Nanobody recognition of a bacterial lipoyl-binding domain protein

The target is a bacterial protein containing a lipoyl-binding domain, and the binder is a nanobody of 122 residues. All structures and outcomes here come from a predictive model, so real binding may differ.

Target sequence: MKVYLTLLFTHGSNEAFLERWLSKMGTELRVGDALFSFHAGGKAMTFPSPASGTLKVTLCREGEALQRGAAIAVFLSPEAPAKELEKKGLGKILTPDEYQEALAHAEAASIRLPPEEL

Starting nanobody: EVQLQASGGGFVQPGGSLRLSCAASGSTSGVYAIGWFRQAPGKEREFVSAINLDRSGNSYYADSVKGRFTISRDNSKNTVYLQMNSLRAEDTATYYCAPLHREGPGSKKIYWGQGTQVTVSS

Folding the sequences together gives this model.
């Protein structure tokens, strides 16, 4: 059985920025496959995927700041491994309705405002 | 807490048009966009369109409705509209509007409400 799994950014740096997506939407990935590159602490790093399955949606754009705990992507992933990631705080399993919300977020999130301008 | 009410549905022939309304009341704190979703009988609910609430007013569409549907808003009435043109039988569904919170998908419970029924049939 497969579920929609949102991945959360878990790097500890205070200043991280997404540089480039290294995987394309629609691609089947394995744990450890390079998902995206980012800069943190002035150094380029690669974020390996903690999940396996189909990369359905990316939620962050190249050049965006990455905050600890930010939702970065949604996978269609096997349920048992996805539940383990959720227990570890590395992901959140979405209902089908929440996945549709994620599609809306992906389209709308391309235009981010500073929090104080809401 | 923001409350959204969808209205304006009805019966229309293929090729026809309808305009849906999503009236907002209450606090919009933490809400950066309003989205339209629809659910046809026996199907999962699906994303249709969204509009940002900032000064840009940028709008977004699912591929299935691009070029036929237009989302807009009227700041003076706290209302978002979905103009649906060139309607097809497959657009038949209950339409819902919902807020998009900055915390991201799944961060807050979605209260869908009753929605508004659109039926496209000859």
């Amino acid at each position: 059985m497969k579920v929609y799994l949102t991945l959360l950014f878990t790097h500890g740096s205070n200043e991280a920025f997404l540089e480039r997506w290294l995987s394309k939407m629609g691609t089947e990935l394995r744990v450890g496959d390079a998902l995206f590159s980012f800069h943190a602490g002035g150094k380029a790093m690669t974020f390996p995927s903690p999940a396996s399955g189909t990369l359905k949606v990316t939620l962050c754009r190249e050049g965006e700041a990455l905050q600890r705990g930010a939702a970065i992507a949604v996978f269609l992933s096997p349920e048992a491994p996805a539940k383990e990631l959720e227990k570890k705080g590395l992901g959140k399993i979405l209902t089908p309705d929440e996945y549709q919300e994620a599609l809306a977020h992906a389209e709308a999130a391309s235009i981010r405002l500073p929090p104080e301008e809401l | 807490e923001v409350q959204l009410q969808a209205s304006g549905g009805g019966f229309v022939q293929p090729g026809g048009s309808l305009r849906l309304s999503c009236a907002a009341s209450g606090s919009t704190s933490g809400v950066y966009a309003i989205g339209w979703f629809r659910q046809a009988p026996g199907k999962e609910r699906e994303f249709v369109s969204a509009i940002n609430l900032d000064r840009s007013g940028n709008s977004y569409y699912a591929d299935s409705v691009k070029g036929r549907f237009t989302i807009s808003r009227d700041n003076s009435k706290n209302t978002v509209y979905l103009q649906m043109n060139s309607l097809r039988a497959e657009d038949t569904a209950t339409y819902y509007c919902a807020p998009l919170h900055r915390e991201g998908p799944g961060s807050k419970k979605i209260y869908w409400g009753q929605g508004t029924q659109v039926t496209v049939s000859s």

The site centers on the target's helical stretch from P96 to I111 and the loop that follows it. The nanobody's framework lies along the helix, with R45 forming a salt bridge to target D97. Its Y32, in CDR1, hydrogen bonds to target H105, while CDR2 lies by target I111 and L113 and CDR3 reaches across to target L59.

Both chains are numbered sequentially, without an antibody numbering scheme. Every mutation is in the nanobody, and each variant is compared with the parent sequence, the best design up to that point.

1. G30->F + P105->V + G106->S is predicted to bind far worse. In the parent's CDR3, P105 rests on target L59, E101, A102 and H105, and the G106 backbone hydrogen bonds to target E101; G30, in CDR1, has no lasting contact. The variant cannot be placed reliably, possibly because replacing a proline and a glycine reshapes CDR3.

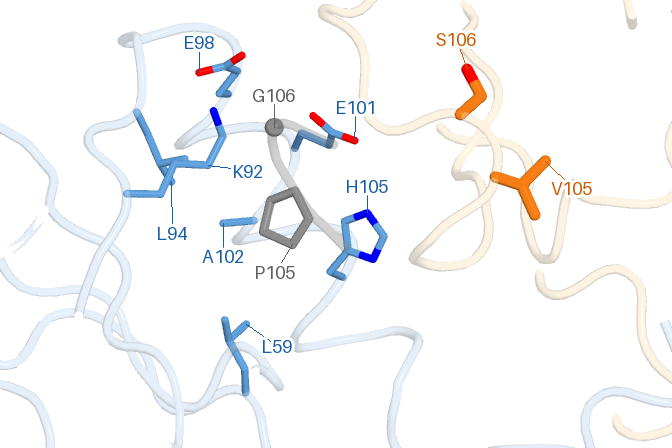
P105->V + G106->S overlaid on the parent's pose near target L59, E101 and H105, with old side chains gray, new ones orange and target residues blue. Dashes in these pictures mark polar contacts in a single prediction; the text follows the consensus of the predictions, so the two can differ.

2. L100->I + R102->Y ranks lower. In CDR3, L100 sits against target A104 and H105, and R102 hydrogen bonds to the backbone of target L113. Isoleucine branches closer to the main chain and tyrosine lacks arginine's reach and charge, so either could disturb the fit, but the new pose is too uncertain to tell.

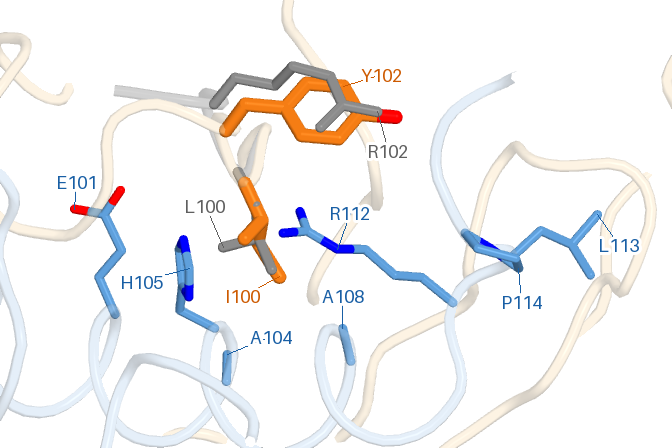
L100->I + R102->Y near target A104, H105 and L113.

3. With N52->V + P105->F + G106->L, computed binding goes up sharply. In CDR2, N52 only grazes the target, whereas V52 packs against target A108, I111 and R112. F105 keeps proline's partners and adds target A71 and L94, while L106 trades a backbone hydrogen bond for contact with target K92. Nanobody residues 54 to 56 also engage target L113 more fully. Burial of more nonpolar surface probably outweighs the few contacts lost, though no single mutation can be credited. This becomes the parent sequence.

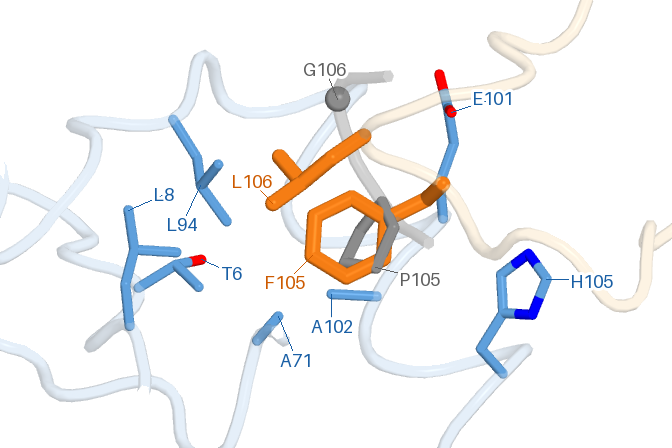
P105->F + G106->L with target A71, L94, E101, A102 and H105.

4. A33->G + S59->K is much less likely to bind, by the model. A33 in CDR1 and S59 in CDR2 only brush target A108 and I111, respectively, and the variant has no dependable pose. Such light contacts do not explain the loss.

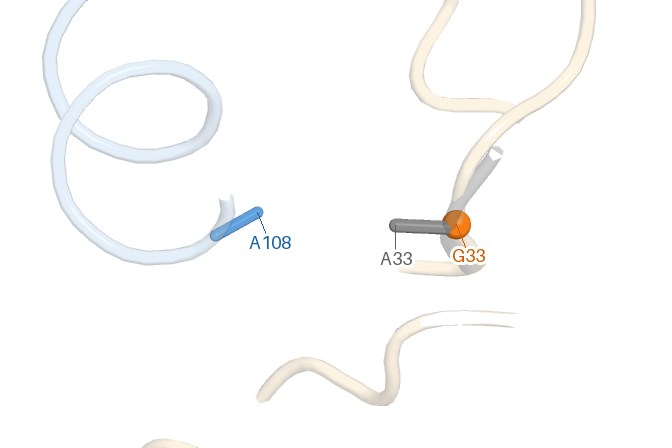
A33->G overlaid on the parent's pose beside target A108.

5. G104->N + F105->W ranks far lower, and the model cannot settle on a complex. Tryptophan may be too large for the space F105 occupies among target L59, A71 and L94. Alternatively, CDR3 may need the flexibility of G104, which itself hardly meets target H105.

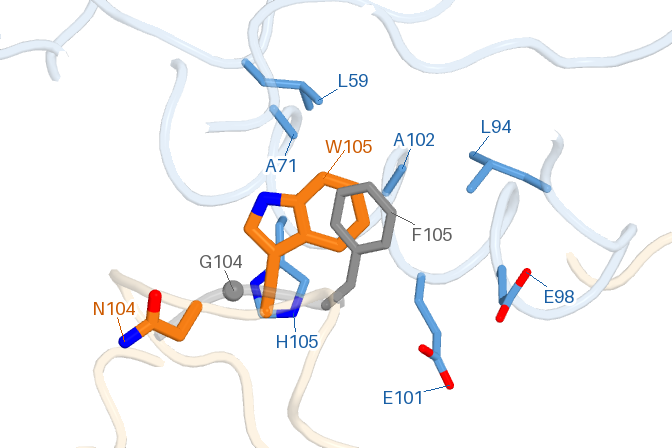
G104->N + F105->W near target L59, A71, L94 and H105.

6. G30->S + S56->R is predicted to bind better. In CDR2, R56 retains serine's contact with target L113 and adds a salt bridge to target E117, and neighboring R55 gains a hydrogen bond to the E117 backbone. Position 30 stays clear of the target, so the new charge pair is the likelier cause. Both mutations carry forward into the parent sequence.

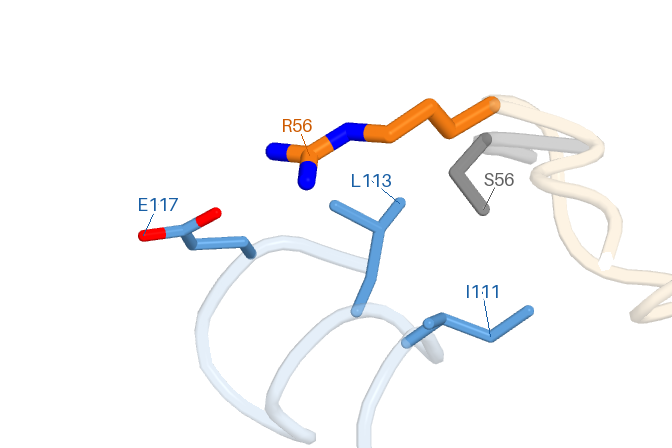
S56->R with target I111, L113 and E117.

7. Computed binding goes down steeply for D54->I + H101->Y + K108->N. In CDR2, D54 hydrogen bonds to the backbone of target L113 and touches L118; isoleucine keeps only the packing on L113. In CDR3, Y101 gains a backbone hydrogen bond to target H105, and N108 gives up a faint contact with target E101. The pose moves, and nanobody Y32 loses target H105 and R112. The new bond apparently cannot replace those lost.

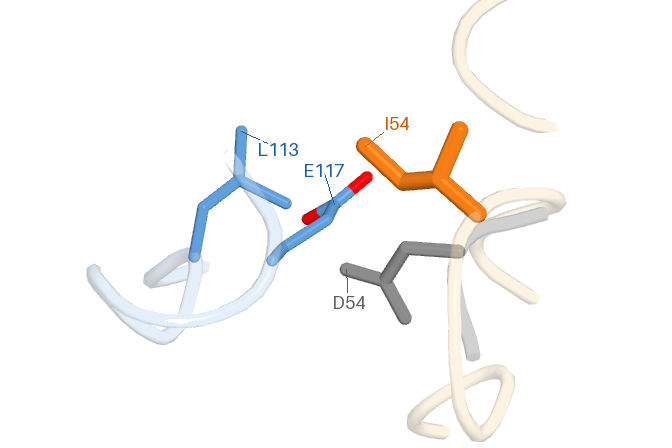
D54->I near target L113 and E117, with the parent overlaid on the new pose.

8. R56->S + F105->P, which restores two starting residues, ranks lower. S56 lacks the salt bridge to target E117, and P105 no longer reaches target A71 or L94. Nanobody L106 picks up target L94, E98 and a backbone hydrogen bond to E101, while nanobody I110 loses its own bond to E101. The result supports the value of arginine and phenylalanine as a pair without separating them.

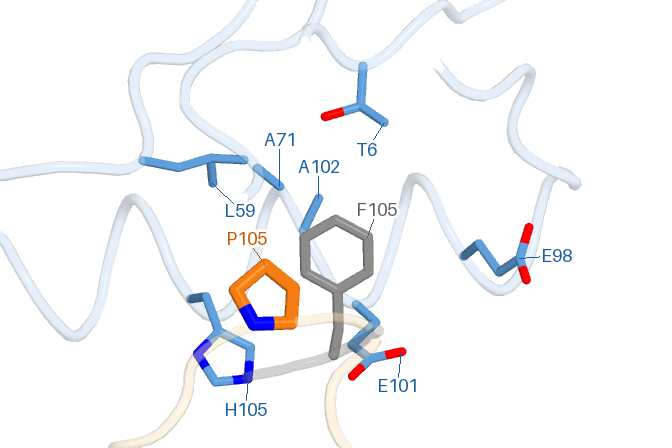
F105->P with target L59, A71, E101, A102 and H105.

9. By the model, V52->M + D54->Q + F105->H is far less likely to bind, and its placement is uncertain. Longer side chains at 52 and 54 may crowd CDR2 against the target's I111 to L113 segment. Histidine also offers a smaller, more polar ring to the largely nonpolar patch under F105.

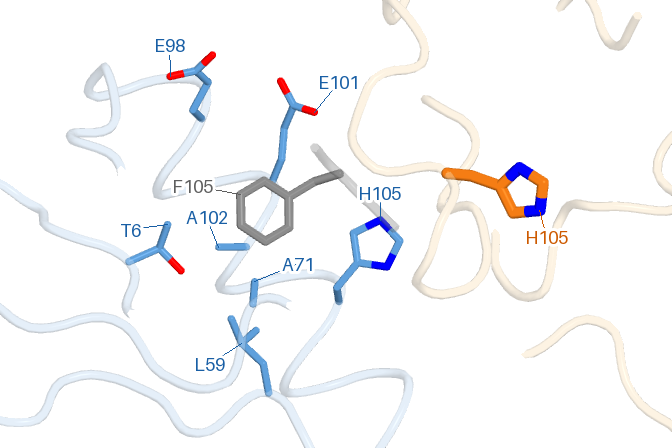
F105->H overlaid on the parent's pose near target L59, A71 and H105.

10. A33->I + S59->F + I110->L is predicted to bind much worse. Two small residues at the edge of target A108 and I111 become bulky, and CDR3 loses I110, which packs against target E101 and bonds to it through the backbone. Crowding is plausible, but no trustworthy structure emerges to confirm it.

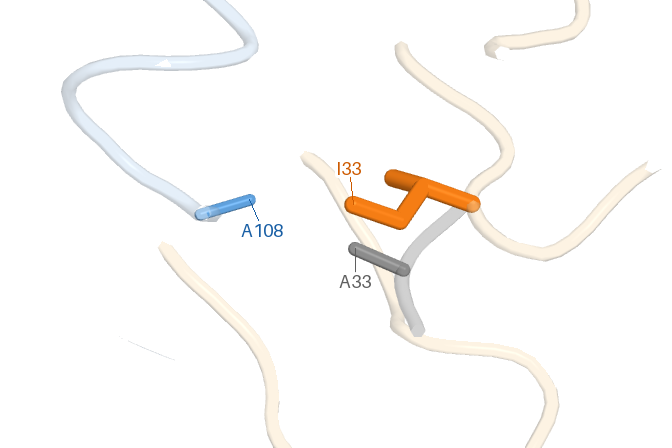
A33->I beside target A108.

11. Y32->S + L100->F + F105->Y ranks far below the parent. S32 loses tyrosine's hydrogen bond to target H105 and bonds to the A108 backbone instead. F100 adds contact with target E101, but Y105 loses both E101 and L94. The nanobody shifts, and framework contacts with target P96 and A104 are disrupted, suggesting that the altered side chains no longer suit the original seating.

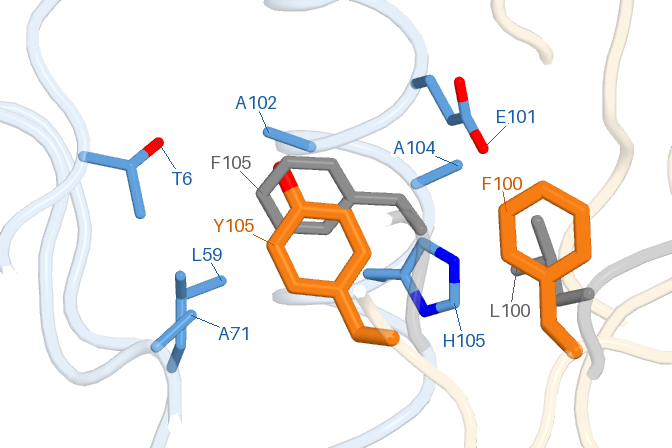
L100->F + F105->Y with target L59, A71, E101, A104 and H105.

12. For Y32->W + L106->H, computed binding falls a long way and no clear pose remains. Y32 fits against target H105, A108 and R112, where tryptophan would add bulk and remove the hydroxyl. Histidine at 106 may also be a poorer partner than leucine for the hydrocarbon stem of target K92.

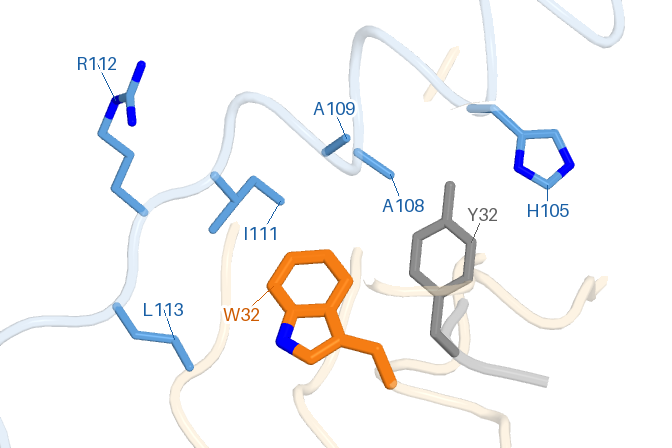
Y32->W near target H105, A108 and R112.

13. R56->I + F105->Q + I110->K is much less likely to bind, by the model. Isoleucine cannot form a salt bridge with target E117, and glutamine replaces an aromatic ring with a polar amide. Lysine at 110 could in principle pair with target E101, but the predicted arrangement is unreliable and shows no such benefit.

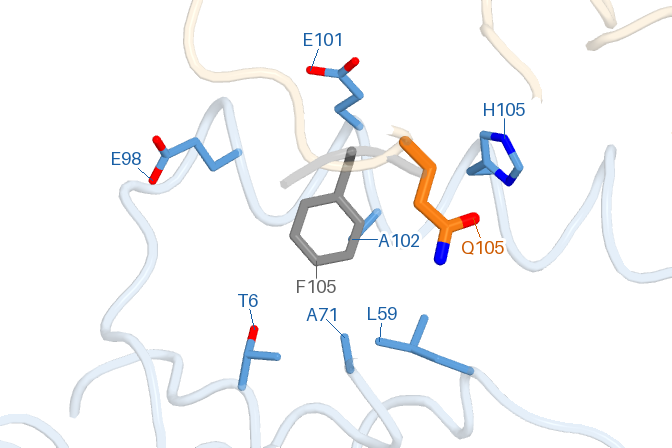
F105->Q near target L59, A71, E101 and H105.

14. Y32->G + F105->M + I110->L is predicted to bind far worse. G32 makes only glancing contacts, M105 loses target A71, L94 and E101, and L110 comes away from the target. In the displaced pose, nanobody R102 finds a salt bridge with target E64, but the framework loses contacts with target P96, D97 and Q100. One new charge pair seems poor compensation for so much packing.

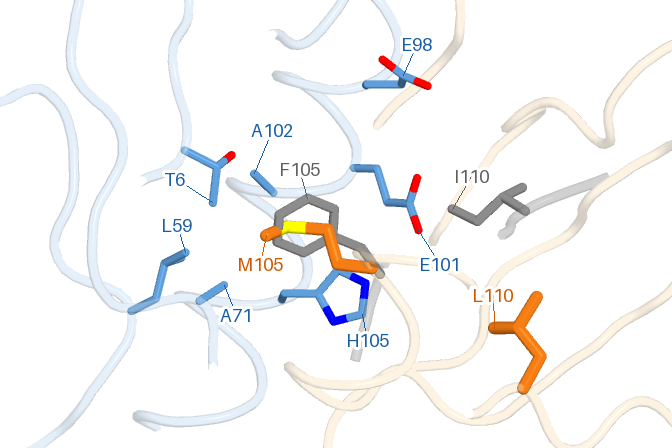
F105->M + I110->L near target L59, A102, E101 and H105.

15. L100->T + I110->E ranks much lower, leaving the docking unresolved. Threonine offers less nonpolar surface to target A104 and H105. Glutamate at 110 would put a negative charge beside target E101, where repulsion is a reasonable expectation.

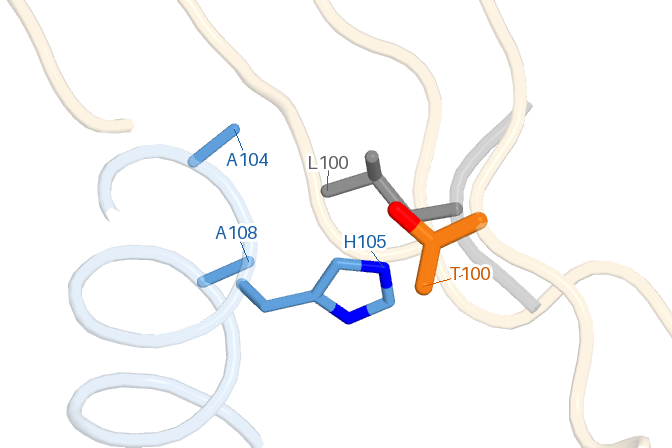
L100->T overlaid on the parent's pose near target A104, H105 and A108.

16. Computed binding drops heavily with D54->P + F105->R + I110->L. Proline removes the carboxylate and constrains CDR2 where it meets target L113, while arginine brings charge to the patch around target L59 and L94. Without a credible pose, these effects cannot be separated from the change at 110.

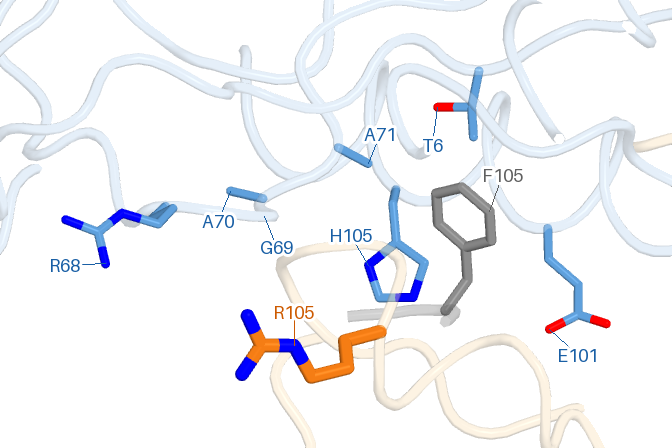
F105->R overlaid on the parent's pose near target R68, A71, E101 and H105.

17. R56->N + K109->N is predicted to bind much worse. N56 still touches target L113 but has no salt bridge to E117. In CDR3, N109 loses lysine's light contacts with target E98 and E101, and nanobody I110 loses its hydrogen bond to E101. Both mutations remove positive charge near acidic target residues, which may explain the size of the drop.

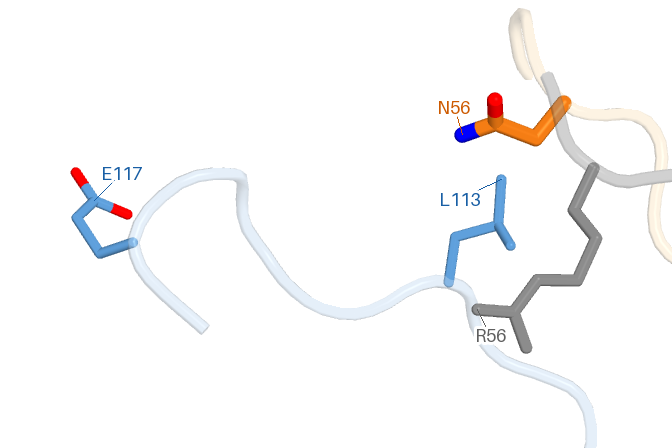
R56->N with target L113 and E117.

18. R55->V + H101->R ranks far lower. In CDR2, R55 lies against target L113 and hydrogen bonds to the E117 backbone, whereas the short valine keeps neither contact. R101 only skims target H105, as histidine does, and nanobody I110 again loses its bond to target E101. Net charge is about the same, so the placement of the arginine appears to matter.

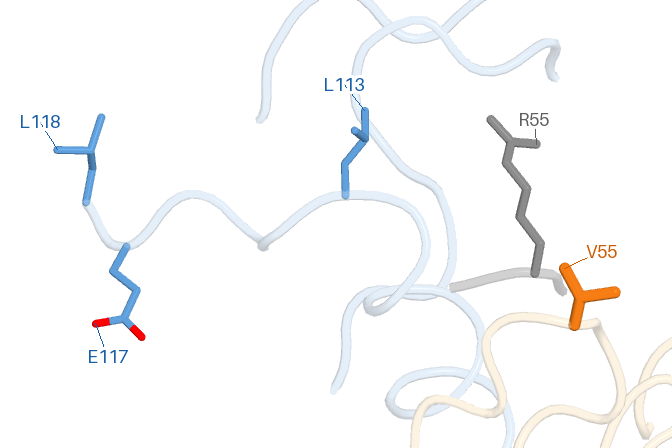
R55->V near target L113, E117 and L118.

The best design is variant 6, which carries G30->S + N52->V + S56->R + P105->F + G106->L. It ranks far above the starting nanobody, and its modelled interface is confident.

Final nanobody: EVQLQASGGGFVQPGGSLRLSCAASGSTSSVYAIGWFRQAPGKEREFVSAIVLDRRGNSYYADSVKGRFTISRDNSKNTVYLQMNSLRAEDTATYYCAPLHREGFLSKKIYWGQGTQVTVSS

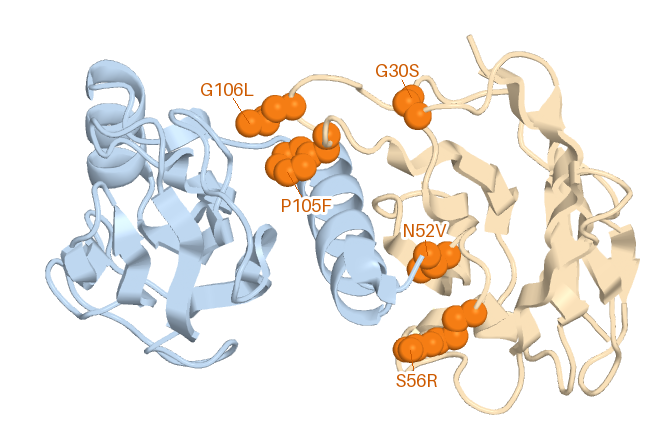
The final complex, with the target pale blue, the nanobody pale orange and side chains that differ from the start as orange spheres.

For this target, the predictions favor a nanobody that covers the helix and holds the surfaces on either side. In CDR3, they favor phenylalanine at 105 for the patch around target L59, A71 and L94, with aliphatic residues at 100, 106 and 110. In CDR2, they favor a compact valine at 52 against target A108 and I111, aspartate at 54 for the target L113 backbone, and arginines at 55 and 56 reaching target E117. Nanobody Y32 supplies a ring and a hydrogen bond at target H105, while framework F37, R45 and F47 support the pose along the helix.

The predictions disfavor removing the CDR2 arginines, replacing Y32 or D54, putting polar or larger side chains at 105, and placing an acid next to target E101. Even lightly engaged positions such as 33 and 59 are not evidently free to change. Because every variant combines mutations, these preferences are inferences from the overall pattern, and none is established for one residue alone.